Tuning a minibinder against YciH, one candidate at a time

The target was the stress response translation initiation inhibitor YciH, from a Planctomycetota bacterium: MGIVWDSESGQACPLCRRPVKSCRCVRTPVQPDTDGIVRLRIEKGGRKGKTVTVVTGLPVDGLRDLVKALKKRCGTGGSVKDTQVEFQGDHRDVIRAELVQRGLIVRG

The starting design was a helical minibinder of 74 residues: SNEWKEFLEDALKIVDETKGGKKEIKKELVKKAKEYDDEDVDFVNFYFGDPDDDDEFAIRTFRRQAKKDLKELN

A model of the two together, with the target as the first chain:
Amino acid sequence: MGIVWDSESGQACPLCRRPVKSCRCVRTPVQPDTDGIVRLRIEKGGRKGKTVTVVTGLPVDGLRDLVKALKKRCGTGGSVKDTQVEFQGDHRDVIRAELVQRGLIVRG
Amino acid sequence: SNEWKEFLEDALKIVDETKGGKKEIKKELVKKAKEYDDEDVDFVNFYFGDPDDDDEFAIRTFRRQAKKDLKELN
């Protein structure tokens, strides 16, 4: 279900059943095993001043499907690069809303 | 500068005129972007780099962004 069981733990990992912030099922270059918080920031890069929304801390489980859903909701392009996911343009409000709807804790 | 505007204009022509789907359009867009710089190649790949994206989605979102960027330059 993805519903918060209590105010402190938030969500439980579907594989190991531990709270997501203490889950060690995921060992990937995209999500460092830190505090379970998804972070958003804007990068303005390159000579053309193009804006990219950078998202870090996304769960590895279902990441490909989540990125596809985010691209679709933002109506934009995006890619997975090393330890982060990037979307063309400033889409922080839309991305935050979608991630919060999915029960993730989002800062930025 | 003027080169980014020129790329976007050329890219919109490629999107509108290339026969075929996402794969054919990507090939022409990358070829054109390489005439300008690597940042333009990266821009194309944000939209056409994932083979699992639906062709219509990739094409529509690229066209929308290119038109938006052109409008902001004028």

The site on the target had a glycine-rich patch, G75 to G78, beside strand residues V52, E86, F87 and Q88. Positive charge flanked it, with R47, K48 and K50 on a loop and R64, K68, K71 and K72 on a helix. Every structure and every effect on binding described here was computed, and none was measured.

Each candidate was built on the best design so far and compared with it. Substituted residues always belong to the binder, and the residues they touch belong to the target.

The first candidate was E72R, at a helix 4 position with no steady target contact. It came out about level in the prediction and was not kept. The arginine found no lasting partner either, which probably explains why reversing the charge mattered so little.

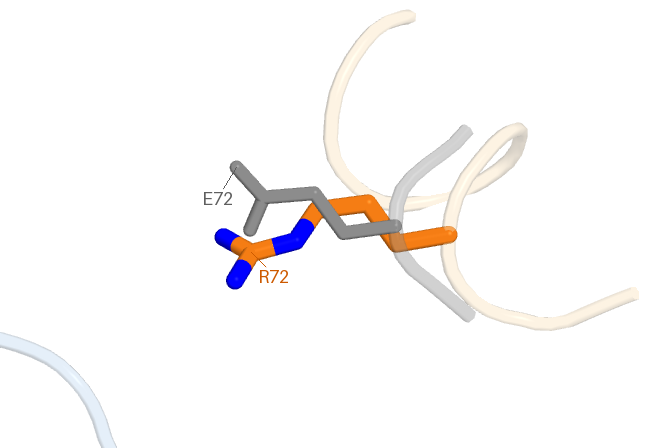
E72R, with no target residue near enough to draw; close-ups show old side chains in gray, new ones in orange and target residues in blue. Dashes in these pictures mark polar contacts in a single prediction; the description keeps to bonds found in a majority of the models.

Next came Y47F+D50E+D53E. Y47, on helix 3, lay against T76, G77 and Q88, while in the following loop D50 formed salt bridges with R64 and K71, and D53 with K71. Predicted binding was essentially unchanged, so the starting design stayed. F47 retained G77 and Q88, E50 paired with R64, and E53 with K71. Keeping the ring and the charges seemed to preserve most of the interface.

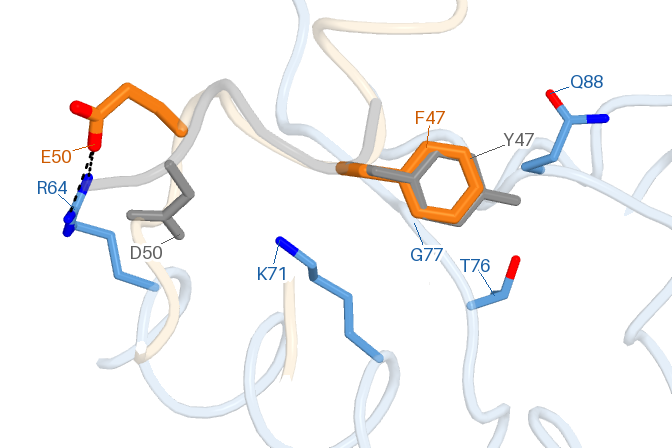
Y47F and D50E, with target R64, K71, T76, G77 and Q88.

W4Y replaced a helix 1 tryptophan that rested on K48. It came out ahead in the prediction and became the best design so far. The tyrosine touched both K48 and K50 and hydrogen-bonded to K50. A ring can lie along a lysine's hydrocarbon stem while a hydroxyl takes a polar partner, and that combination likely suited this loop.

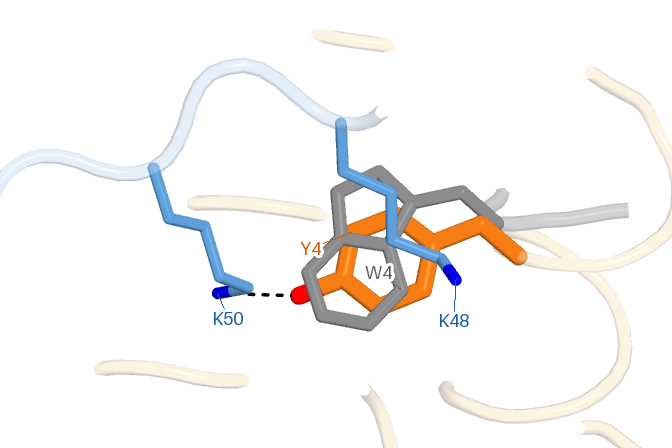
W4Y, with target K48 and K50.

Y4W+Y47L+F57Y restored the tryptophan and changed two other rings. Y47 by now also hydrogen-bonded to T76, and F57, on helix 4, leaned on K71, K72 and G75. The candidate fell far behind in the prediction. No reliable binding arrangement emerged, leaving the contacts uncertain, though undoing the tyrosine at position 4 plausibly contributed.

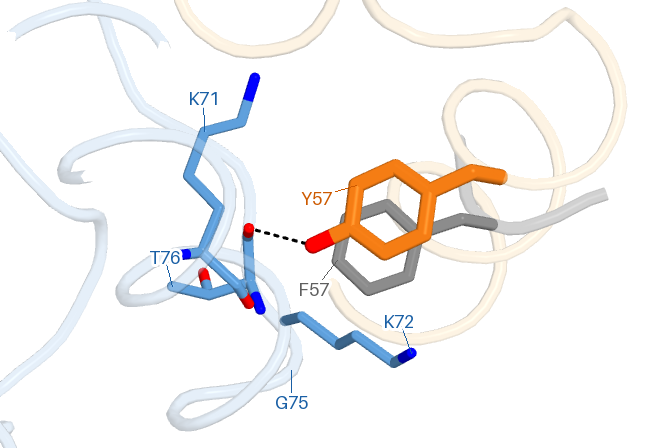
F57Y, with target K71, K72, G75 and T76.

Y4F+D37E+E39W centered on the target's basic loop. Besides Y4's hold there, D37 had salt bridges to R47 and K48, and E39 touched G46 and hydrogen-bonded to the R47 backbone. The set was predicted to impair binding greatly. F4 still met both lysines but could not hydrogen-bond, E37 paired only with K48, and W39 lay on K50. Shedding polar links to the loop was the likely cost.

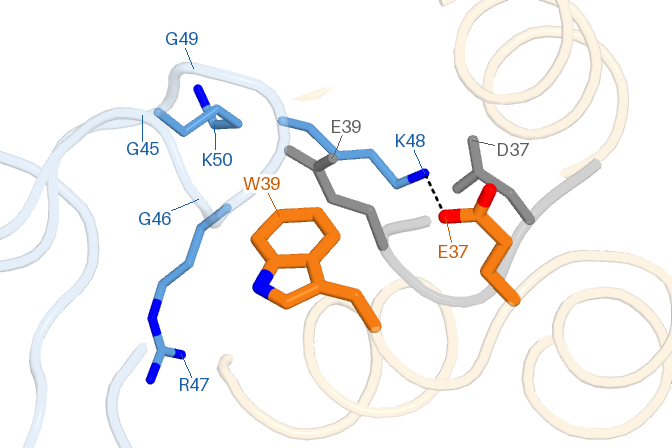
E39W and D37E, with the target loop from G45 to K50.

Y47I changed only the tyrosine sitting on T76, G77 and Q88. In the prediction it came out far behind, and the binder could not be placed with confidence. Glycine leaves the backbone exposed, and a flat ring probably covers such a surface better than a branched isoleucine, which also lacks the hydroxyl.

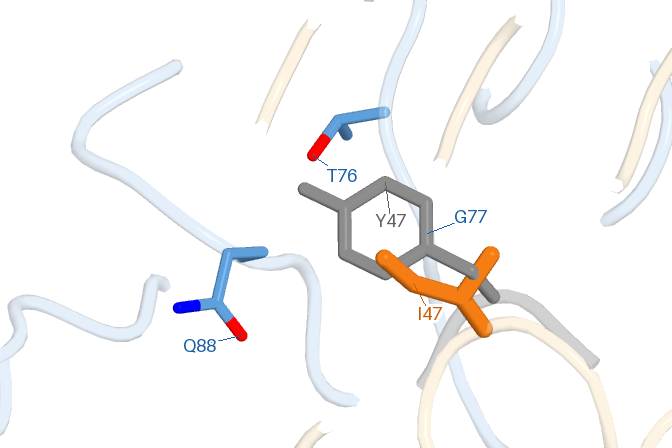
Y47I, with target T76, G77 and Q88.

Y4E+E39D+R60K altered the tyrosine on K48 and K50, the glutamate on G46 and R47, and an arginine without a steady partner. This was predicted to impair binding. E4 touched only K48, D39 rested on R47 without the backbone hydrogen bond, and K60 stayed unengaged. The new acid formed no salt bridge, suggesting that opposite charge alone could not replace the tyrosine's fit.

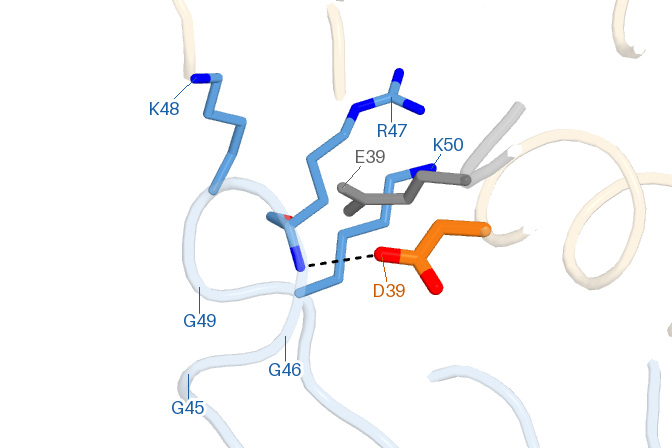
E39D, with target residues G45 to K50.

D37E+E39P+D40S rewrote the acidic cluster at the start of helix 3, where D37 and E39 held the loop around R47 and D40 paired with K48. Predicted binding suffered badly. None of the new residues kept a steady target contact. Two negative charges were gone, and proline may also have reshaped the start of the helix.

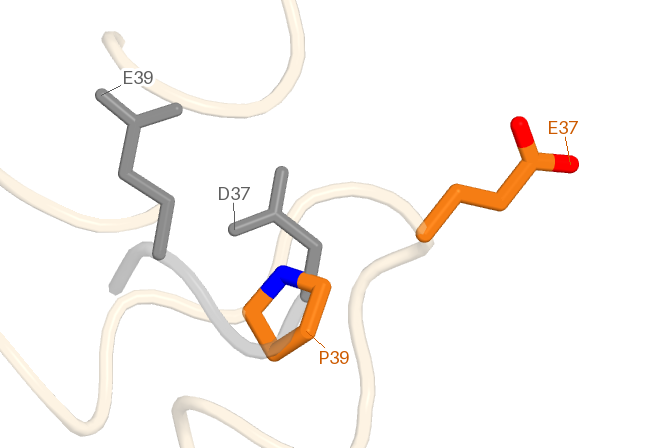
E39P and D37E, with the old binder laid onto the new pose and no target residue near enough to draw.

D37Q+F46I+Y47D changed the partner of R47 and K48 along with both central rings. F46 touched V52, F87 and Q88, and its backbone hydrogen-bonded to that of G78; Y47 covered T76, G77 and Q88. The candidate landed far behind in the prediction, with no dependable model of the complex. Losing both rings and a salt-bridging charge probably removed too much at once.

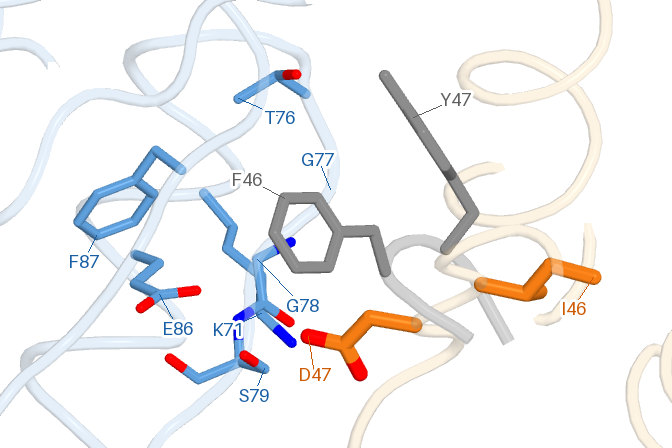
F46I and Y47D laid onto the earlier design's pose, with target K71, T76 to S79, E86 and F87.

In D53A+R64Y+D69E, the old D53 paired with K71, the binder's R64 just grazed G75, and D69 paired with K50. These substitutions were predicted to impair binding severely. The binder's placement was uncertain, so no contacts explain the result, although alanine could not have kept the salt bridge to K71.

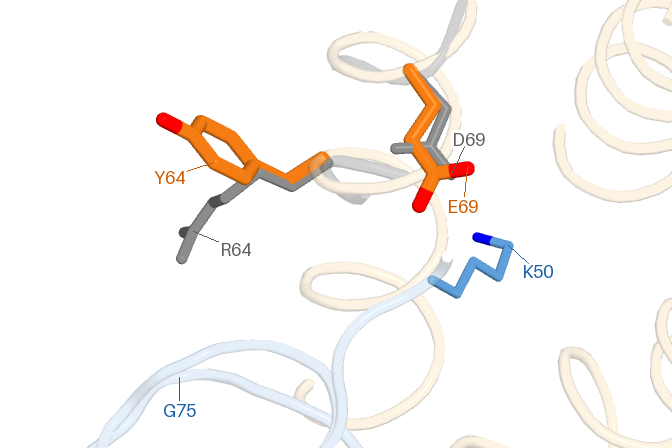
R64Y and D69E laid onto the earlier design's pose, with target K50 and G75.

Y4V+F43V+F46H replaced Y4 on K48 and K50, F43 on K50, and F46 on V52, F87 and Q88. It came out behind in the prediction. H46 kept the backbone bond to G78 and added hydrogen bonds to E86 and Q88, while V43 touched K50 and Q88. But V4 shifted to R47 and K48, and the binder's D37 and E39 lost links to that loop, which may have outweighed the gains.

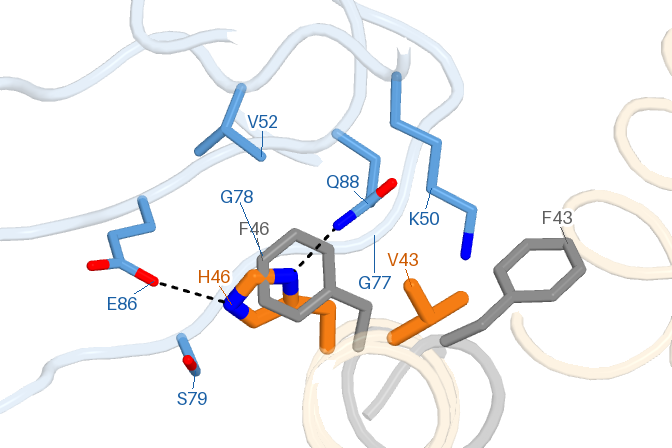
F46H and F43V, with target K50, V52, G77 to S79, E86 and Q88.

D37P+Y47F+Q65H involved the aspartate bridging R47 and K48, the tyrosine bonded to T76, and a helix 4 glutamine resting on Q88. The prediction put it far behind. P37 and H65 only brushed the target, F47 stayed in place without its hydrogen bond, and the binder's Y4 lost its bond to K50. Since Y47F had been tolerated in other company, the loosened grip on the basic loop was the likelier cause.

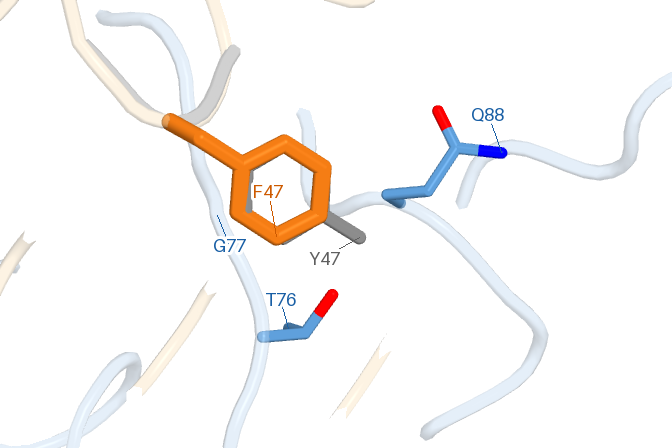
Y47F, with target T76, G77 and Q88.

Y4I+D37E+D52E changed Y4 and D37 at the basic loop, plus D52, which paired with the target's R64. A large loss of binding was predicted. I4 and E37 merely leaned on R47, and E52 traded its salt bridge for a backbone hydrogen bond to K68. The binder's D40 switched to R47 and its D69 reached K48, so the longer acids and missing ring apparently rearranged the pairings unfavorably.

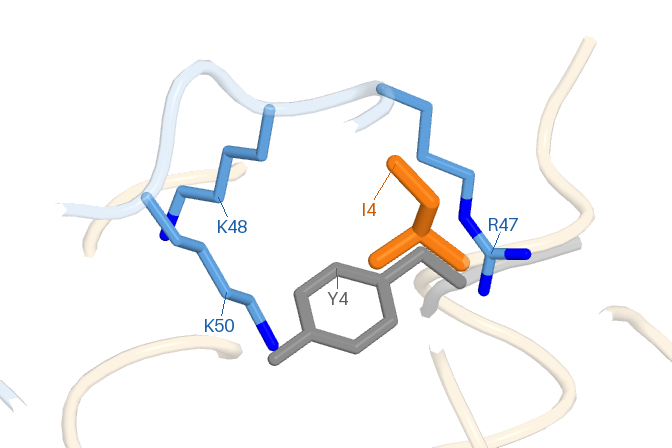
Y4I, with target R47, K48 and K50.

Y4L+F43V+R64K replaced both rings touching K50 and the binder arginine that skimmed G75. This candidate trailed far behind in the prediction and had no trustworthy position on the target. Reduced cover for K50 is a possible reason, but no contacts could confirm it.

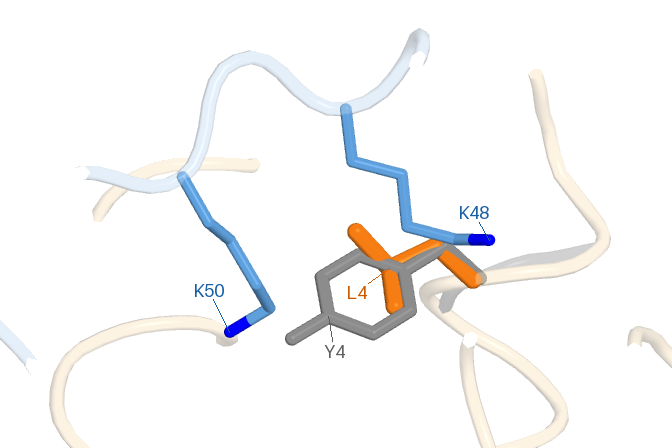
Y4L laid onto the earlier design's pose, with target K48 and K50.

F46M+Q65E+E72R changed the ring on V52, F87 and Q88, the glutamine on Q88, and the unengaged E72. It was predicted to improve binding greatly and became the best design so far. M46 kept the G78 backbone bond and stretched across G77, G78, E86, F87 and Q88. E65 hydrogen-bonded to Q88, and R72 touched G49 and bonded to the K48 backbone. The binder's D42 also gained a salt bridge to K81, though its E39 let go of G46 and R47, and its D50 of K71.

Flexible methionine may have fitted the strands more closely while helix 4 gained polar anchors. No single substitution could take the credit, and E72R alone had made no real predicted difference in the starting design.

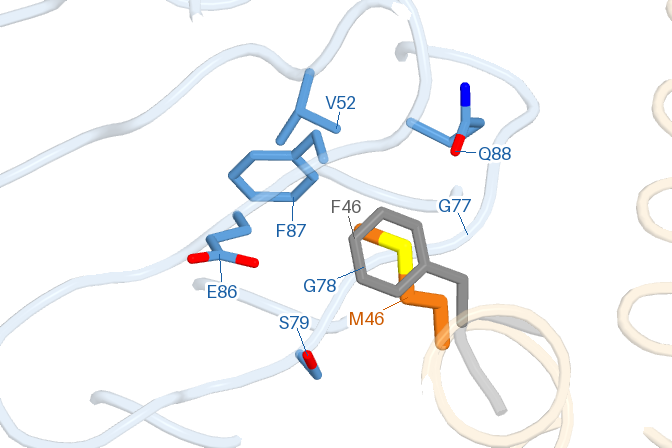
F46M, with target V52, G77 to S79 and E86 to Q88.

E39I+A58V+K68E was built on that design, in which E39 rested on K48 and the binder's A58 and K68 had no steady partners. It came out far behind in the prediction. None of the new residues engaged the target, while the binder's D37 and D40 lost their bridges to K48 and its Y4 lost the K50 bond. E39 may have helped position the whole acidic cluster, though the other substitutions could also have shifted the binder.

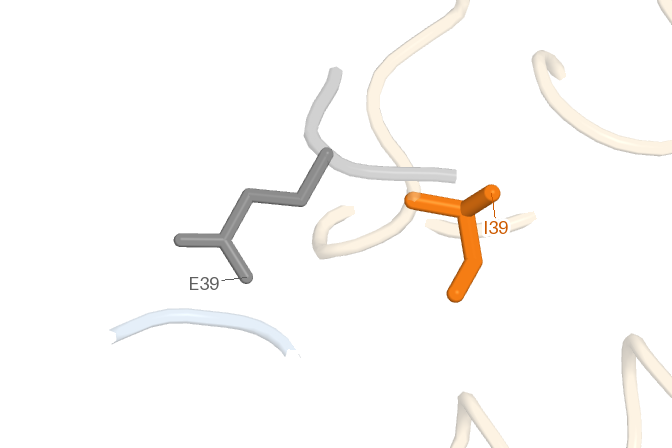
E39I, with the old binder laid onto the new pose and no target residue near enough to draw.

Y4L+D52Y+D69L replaced Y4 on K48 and K50, D69 paired with K50, and D52, which bridged to the target's R64 and made a backbone hydrogen bond to its K68. Binding was predicted to be much poorer. L4 still touched both lysines and Y52 lay on R64, but L69 made no lasting contact, and the binder's E65 left Q88. Nonpolar contact seemed a poor trade for salt bridges and hydrogen bonds.

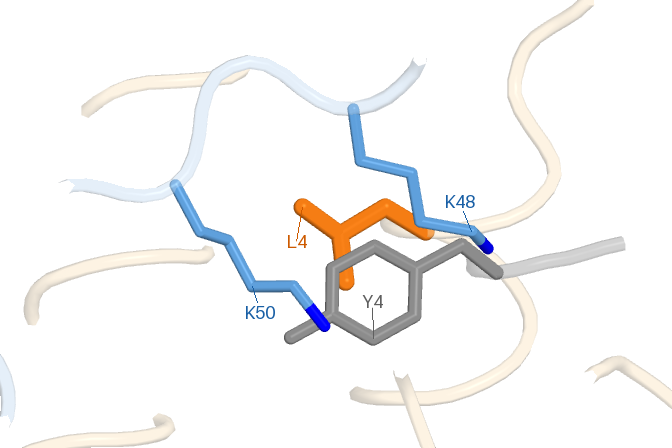
Y4L, with target K48 and K50.

E39K+Y47F+F57V changed the glutamate on K48, the tyrosine on T76, G77 and Q88, and the ring on K71, K72 and G75. The combination was predicted to impair binding heavily. K39 made a backbone hydrogen bond to K50, but the binder's Y4 lost its own, F47 lost T76, and V57 had no steady contact. Valine was probably too short, and lysine brought positive charge to an already positive loop.

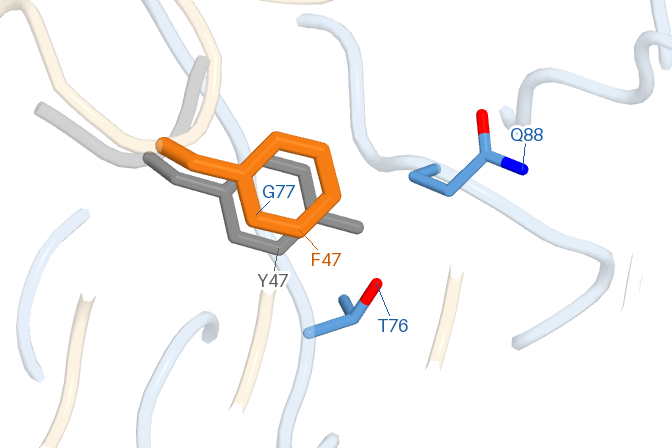
Y47F, with target T76, G77 and Q88.

The best design overall carried W4Y+F46M+Q65E+E72R and came out far ahead of the start, with a confidently predicted interface: SNEYKEFLEDALKIVDETKGGKKEIKKELVKKAKEYDDEDVDFVNMYFGDPDDDDEFAIRTFRREAKKDLKRLN

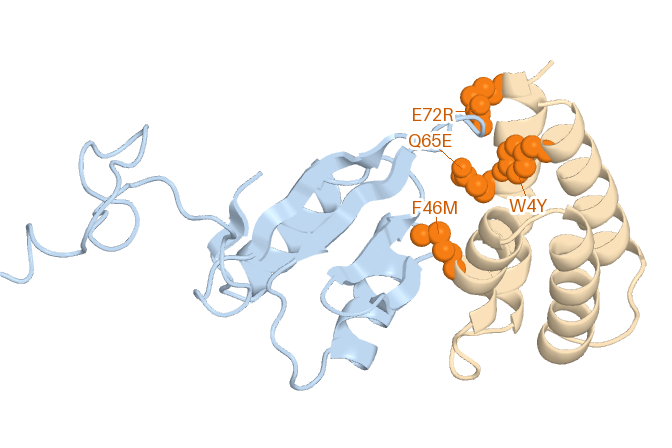
The whole final complex, with the target in pale blue, the binder in pale orange and side chains that differ from the start as orange spheres.

The predictions favor a binder that covers the glycine-rich patch and meets the charged flanks with acids. At the center, they favor a ring at binder position 47, where isoleucine alone was very costly, and methionine at 46, with its backbone bonded to target G78. Tyrosine at 4 suits target K48 and K50, while the binder's F43 and F57 lie against K50 and the K71 and K72 helix, respectively.

Around that center, the favored binder keeps D37, E39 and D40 facing target K48, D69 facing K50 and D42 facing K81, with D50, D52 and D53 along the helix bearing target R64 and K71. Its E65 and R72, favored together with M46, supply hydrogen bonds to target Q88 and the K48 backbone. The predictions argue against swapping rings for small or branched side chains, and against stripping or reshaping the acidic cluster beside K48, although most of that evidence came from substitutions made in groups.